# Single swaps in a minibinder against arsenate reductase

The target was arsenate reductase from Sphingomonadales.

Target sequence: MRVIVWYNPRCGTARNVRDYLNEHAIPFDLREYLEDVPNRAEIEDVLRKSGMAAHELLRAKEPLAKELGLLEPGVSEEHIITAMHENPILINRPVVIDGNRAKLCRPSEAVAEFLPPPDLRRPGKAV

Starting binder sequence: DDDDDEDAMEAFLINMRYFRRAMRLYREERARGGEGAEEALARLRKYMRYYFRKMMRRLREILQ

Here is the predicted structure of the unmutated complex.
Amino acid sequence: MRVIVWYNPRCGTARNVRDYLNEHAIPFDLREYLEDVPNRAEIEDVLRKSGMAAHELLRAKEPLAKELGLLEPGVSEEHIITAMHENPILINRPVVIDGNRAKLCRPSEAVAEFLPPPDLRRPGKAV
Amino acid sequence: DDDDDEDAMEAFLINMRYFRRAMRLYREERARGGEGAEEALARLRKYMRYYFRKMMRRLREILQ
């Protein structure tokens, strides 16, 4: 099963994750989620696979996040999910999905801990 | 480009961890020797350069 990256080509963090996967020959597909928009179920699936609350997946620095009140105390997780589905720019990136696991790889280097290079996986004592 | 919300120290520490791991594996492979060692050593040097460059880039971000 190939790794899927929720990808924005204008985002340096996302490009760095792409470059990491290429550098270490990890097979992957890019999903440009601003064009191929995730439905609600796919967003909920990412949250479940990553263990994130919706506010942790939310791109808080988007002006629209403040406009829609998504940064206010007490905003419901359900409201944030609805907003992300309706306005996919609100979904932070890159999200890396590997089967039943997912991670928001910000900083991009976090991908190395999520998908370690095959050649560098040896534990210190167990080699 | 929106890299300014990344934790540069976290990024630096991850790169340093994998740089050090590549160095350790390089030393072990060099000590082991044998057939195919040159290919493995070349690959490990490539990883060392890759993680060193990223580590230094992140360090510059922290210092600036």

All complex structures and binding outcomes reported here were computed rather than measured.

Design 1. Grafting D2E onto the starting binder left its predicted grip on the target about unchanged. Asp2, in the acidic N-terminal loop, had formed salt bridges with target Arg59, Arg93 and Arg106, whereas the longer Glu2 only grazed target Gly12 and Thr13. The contacts did not explain why this cost so little. The starting binder was retained.

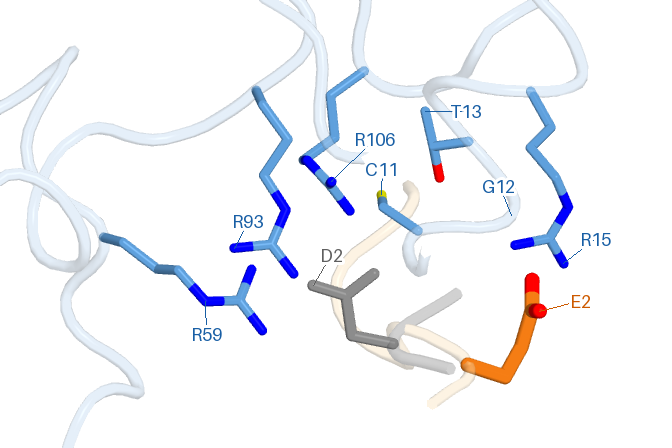
D2E near target Arg59, Arg93 and Arg106, with the old side chain in gray, the new one in orange and target residues in blue. Dashes in these pictures mark polar contacts in a single prediction; some don't hold up in repeat predictions, and the text doesn't count them.

Design 2. Predicted binding by the L25Q variant trailed that of the best design so far. Leu25, in helix 1, had rested against target Leu120 and Arg122. The binder adopted a different pose, in which Gln25 only brushed target Glu86. A polar amide may have been a poor partner for Leu120, and the swap was dropped.

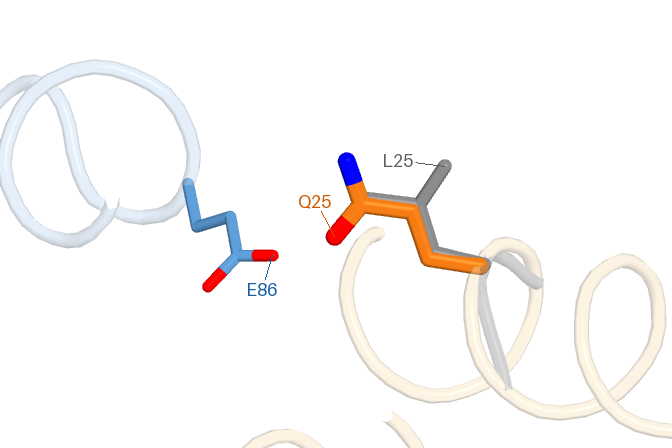
L25Q and target Glu86, with the old binder superimposed on the new pose.

Design 3. Taken on its own, D7Q appeared to disfavor predicted binding. Gln7 made fuller contact with target Pro107 than the loop residue Asp7 had, and binder Glu6 gained a salt bridge to target Lys61. However, binder Asp2 lost its backbone hydrogen bond to target Arg106, and binder Asp3 lost contacts with target Gly12 and Thr13. This rearrangement may have outweighed the gains, and Asp7 was kept.

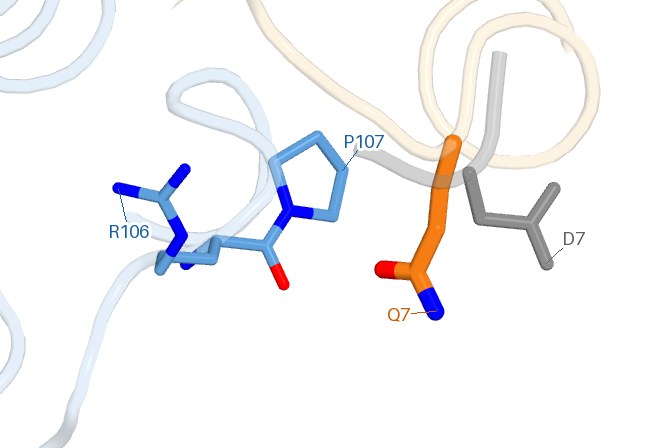
D7Q beside target Arg106 and Pro107.

Design 4. The R43N binder was predicted to bind more strongly than the best design so far. In helix 2, Arg43 had lain against target Asp119 and formed a salt bridge with it, while Asn43 made a hydrogen bond to the same residue. The salt bridge from binder Lys46 to target Glu23 also disappeared. The short, neutral side chain may have fitted better, although the contacts alone did not account for the gain. R43N was carried forward.

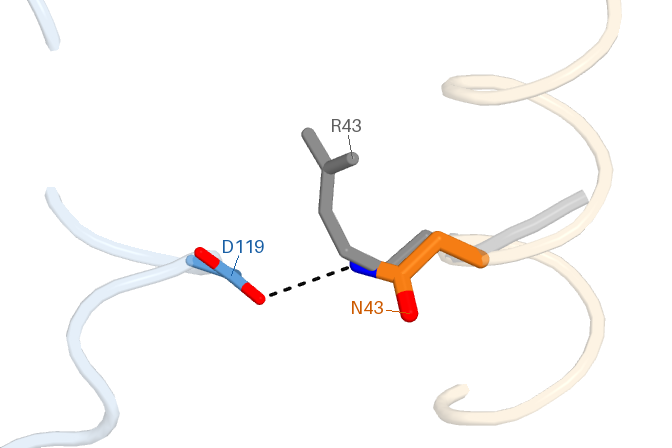
R43N beside target Asp119.

Design 5. Grafting E10D onto the best design so far greatly loosened its predicted grip. Both side chains touched target Pro107 from helix 1, but contacts shifted elsewhere. Binder Asp5 gained a salt bridge to target Arg59, while binder Tyr18, Tyr50 and Tyr51 lost interactions with target Glu113, Glu23 and His24, respectively. Aspartate is shorter and less favorable in helices, which might have altered how the binder sat. Glu10 was kept.

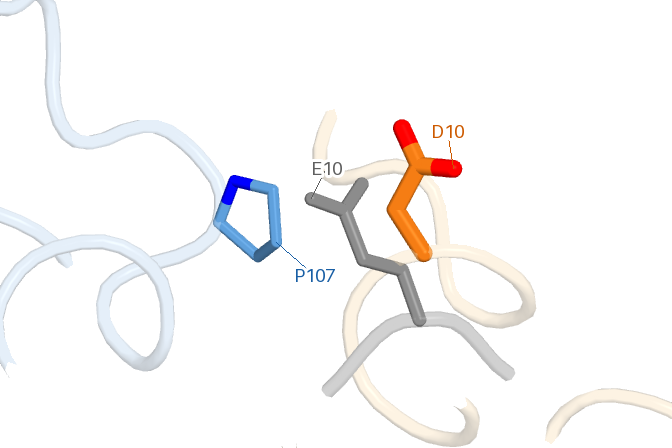
E10D beside target Pro107.

Design 6. Predicted binding by the L44K variant fell far below that of the best design so far. Leu44, in helix 2, had made only marginal contact with target Asp119 and Leu120, yet the variant could not be placed reliably on the target. One possibility was that the leucine supported the packing of the binder's helices, a role that a charged lysine would fill poorly. The swap was discarded.

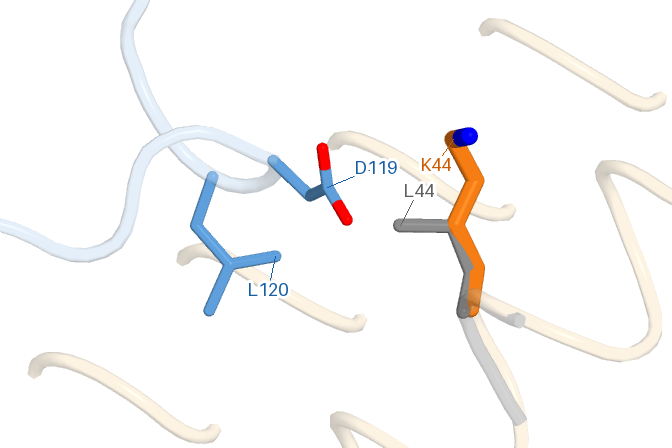
L44K near target Asp119 and Leu120, with the variant superimposed on the earlier design's pose.

Design 7. By itself, D4Q appeared to disfavor predicted binding strongly. Asp4, in the N-terminal loop, had formed a salt bridge with target Lys61, whereas neutral Gln4 found no consistent partner. Binder Tyr18 also lost its hydrogen bond to target Glu113. Removing a negative charge near this basic part of the target probably contributed to the decline, and Asp4 was retained.

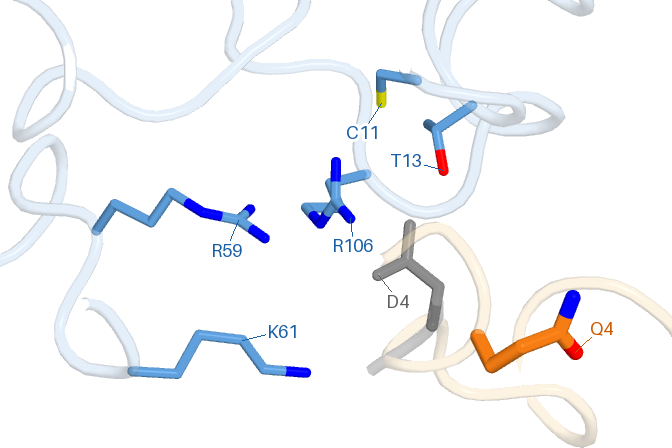
D4Q near target Arg59, Lys61 and Arg106.

Design 8. The Y47M binder was predicted to bind far more weakly than the best design so far. From helix 2, Tyr47 had contacted target His24, Asp119 and Leu120 and had hydrogen-bonded to Asp119. With methionine there, no dependable binding arrangement emerged. A flexible chain presumably could not replace the broad ring spanning these residues, and Tyr47 stayed.

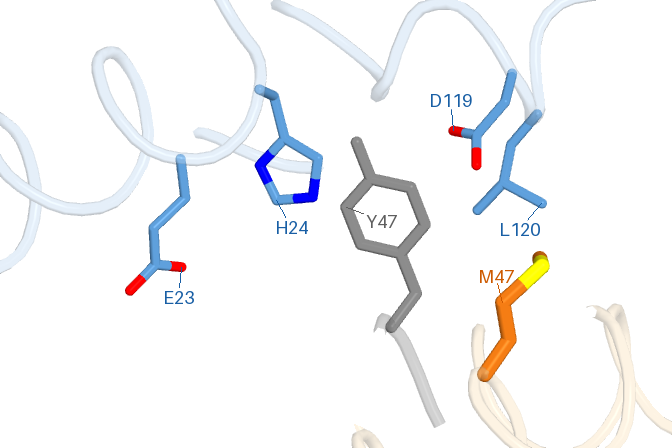
Y47M near target His24, Asp119 and Leu120.

Design 9. Introducing E6R into the best design so far severely weakened its predicted grip. The loop residue Glu6 had lain against target Thr13 and Pro107, with hydrogen bonds to Thr13 and the Ser108 backbone. Although arginine removed a like-charge pairing with target Glu109, the position of the variant on the target became uncertain. The hydrogen bonds accepted by the carboxylate seemed to matter more than that repulsion, so Glu6 was kept.

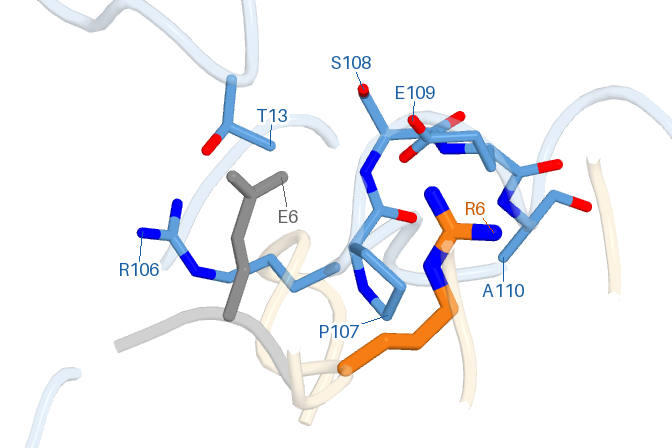
E6R near target Thr13, Pro107, Ser108 and Glu109, with the variant superimposed on the earlier design's pose.

Design 10. Modelled binding by the A22W variant lagged far behind that of the best design so far. Ala22, in helix 1, had sat against target Leu120, and the tryptophan variant yielded no trustworthy complex. The large indole probably lacked room where a methyl group had fitted. The swap was dropped.

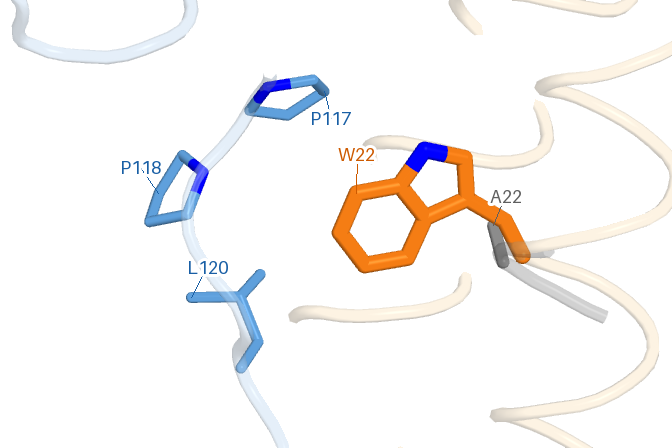
A22W near target Pro117, Pro118 and Leu120.

Design 11. Taken on its own, Y18M appeared to favor predicted binding. Tyr18, in helix 1, had contacted target Ala112, Pro117 and Leu120, with hydrogen bonds to Glu113 and the Ala112 backbone. Met18 simply lay against Ala112 and Glu113. Binder Ile14, Arg21 and Tyr47 gained contacts with target Ala110, Pro116 and Pro117, respectively, although binder Tyr47 and Tyr51 lost hydrogen bonds and Tyr50 left target Glu23. The slimmer side chain may have let its neighbors settle closer to the target. Y18M was carried forward alongside R43N.

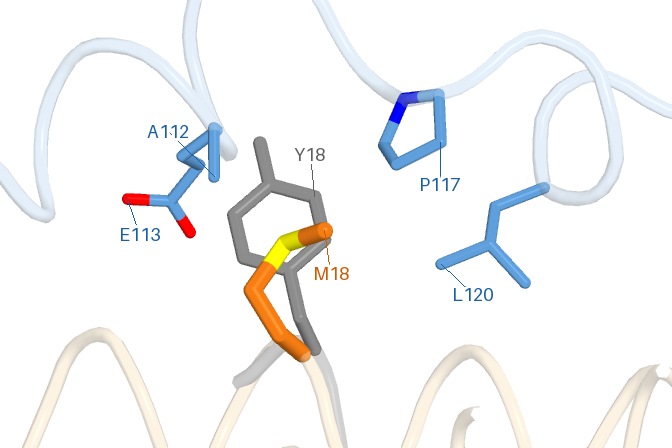
Y18M near target Ala112, Glu113, Pro117 and Leu120, with the old binder superimposed on the new pose.

Design 12. The E6Y binder was predicted to bind more weakly than the best design so far. Tyr6 still touched target Pro107 and formed a hydrogen bond to Glu109, but it lacked the glutamate's bonds to target Thr13 and Ser108. Binder Asn15 also lost its hold on Glu109. Together with E6R, this suggested that anchoring the loop to Thr13 and Ser108 mattered. Glu6 was again retained.

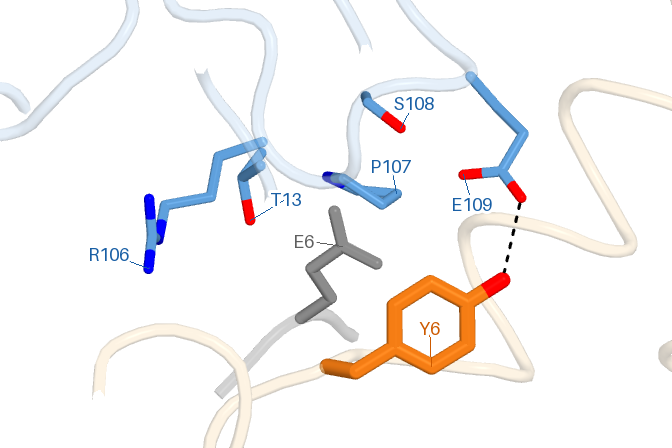
E6Y near target Thr13, Pro107, Ser108 and Glu109.

Design 13. Grafting D7Q onto the best design so far, which now carried Asn43 and Met18, loosened its predicted grip. Gln7 again made closer contact with target Pro107, but binder Glu6 lost its interactions with target Thr13 and Pro107. In both backgrounds, glutamine thus seemed to gain its contact at the expense of loop neighbors. Asp7 stayed.

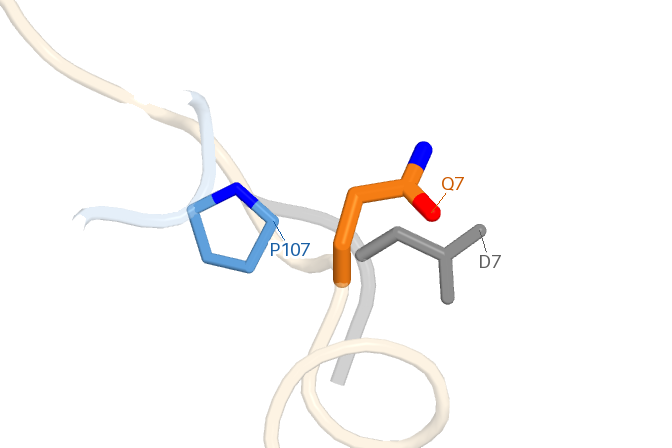
D7Q beside target Pro107.

Design 14. Predicted binding by the R17Q variant trailed that of the best design so far. Arg17, in helix 1, had formed a salt bridge with target Glu113, which Gln17 scarcely reached. Binder Met18 also lost contact with Glu113. New loop contacts from binder Asp3 and Asp5 apparently did not make up for the missing charge pair, and the swap was discarded.

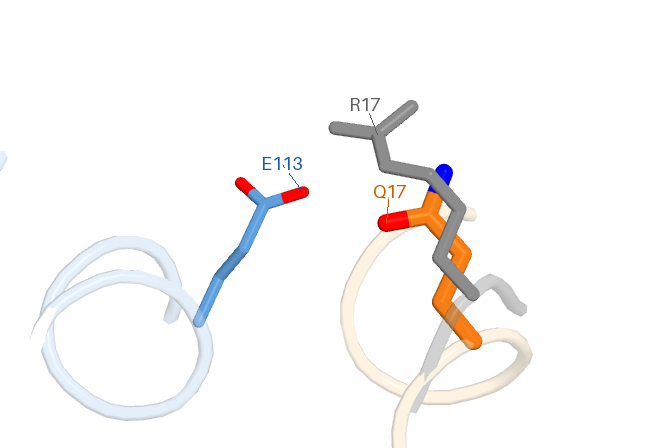
R17Q beside target Glu113.

Design 15. On its own, L25R appeared to be neutral for predicted binding. Arg25 preserved the leucine's contact with target Leu120 and added hydrogen bonds to the backbone of target Asp119 and Arg121, while binder Arg21 lost its bond to the Leu120 backbone. These changes may have cancelled out. Unlike glutamine, arginine still covered Leu120, perhaps through its longer aliphatic stem. Leu25 was retained.

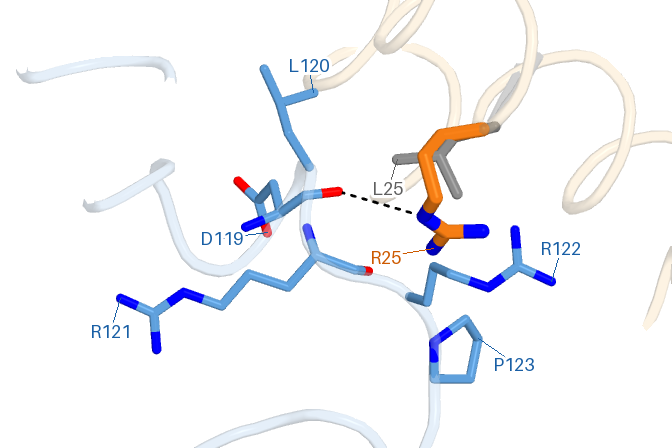
L25R near target Asp119, Leu120 and Arg121.

Design 16. The R17E binder was predicted to bind more weakly than the best design so far. The salt bridge to target Glu113 was lost, and Glu17 made no lasting contact. Binder Met18 also disengaged from Glu113, and binder Arg21 from target Pro116 and the Leu120 backbone. Since neutral and acidic replacements both fared worse, the positive charge probably mattered, and Arg17 was kept.

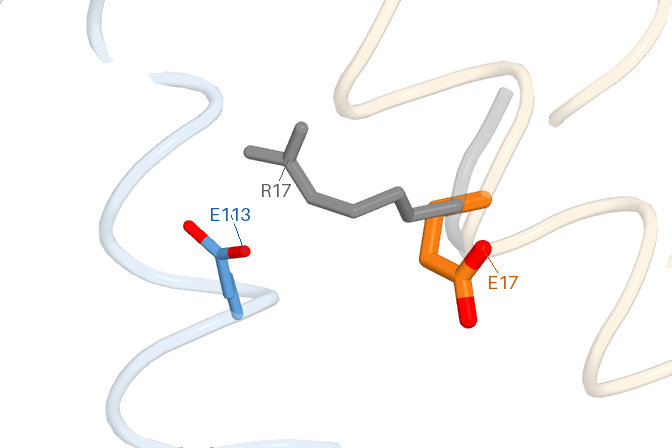
R17E near target Glu113.

Design 17. Introducing Y47Q into the best design so far loosened its predicted grip. Tyr47 had spanned target His24, Pro117, Asp119 and Leu120, but Gln47 reached only Pro117. Binder Met18 and Arg21 shifted toward Pro117, and binder Leu25 lost contact with Leu120. As with methionine, a narrower side chain seemed unable to cover the ring's footprint. The swap was dropped.

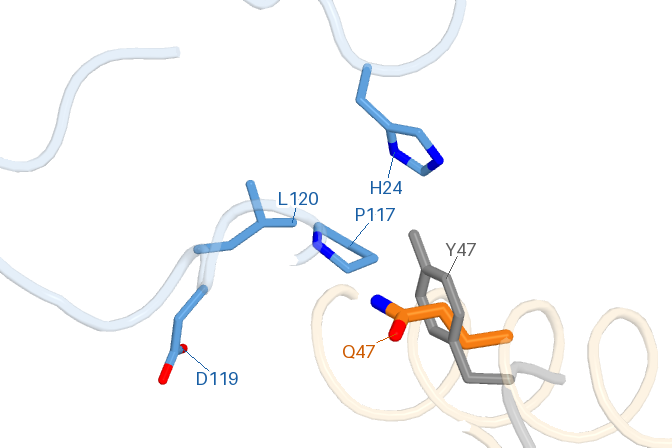
Y47Q near target His24, Pro117, Asp119 and Leu120.

The best design overall was design 11, carrying R43N and Y18M. It was predicted to bind far better than the starting binder, with a confidently modelled interface.

Final binder sequence: DDDDDEDAMEAFLINMRMFRRAMRLYREERARGGEGAEEALANLRKYMRYYFRKMMRRLREILQ

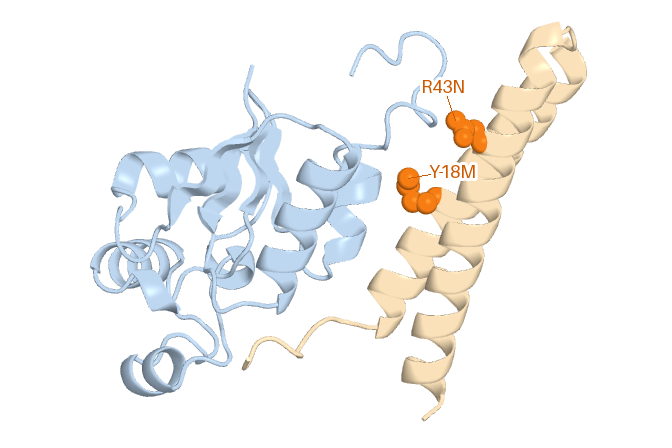
The final complex, with the target in pale blue, the binder in pale orange and the side chains that differ from the start as orange spheres.

Against this target, the predictions favored an acidic N-terminal loop facing target Arg15, Arg59, Lys61, Arg93 and Arg106. Glutamate was tolerated at binder position 2, but glutamine was disfavored at 4 and 7. Glu6 was preferred for its hydrogen bonds to target Thr13 and Ser108, and glutamate was preferred to aspartate at position 10, against target Pro107.

The target's acidic helix was best met by a positive charge at binder position 17, paired with Glu113, and by methionine rather than tyrosine at 18, against Ala112. Binder Asn15, Lys54 and Arg58 engaged target Glu109, although these positions were not varied.

Around target Pro117 and Leu120, the predictions favored the aromatic Tyr47, a small residue at binder position 22, and leucine or arginine at 25. Asparagine was preferred to arginine at 43, although it was not among the final interface contacts. The changes to avoid were bulk at 22, lysine at 44, loss of the ring at 47, and swaps that unseated Glu6 or removed the charge of Arg17.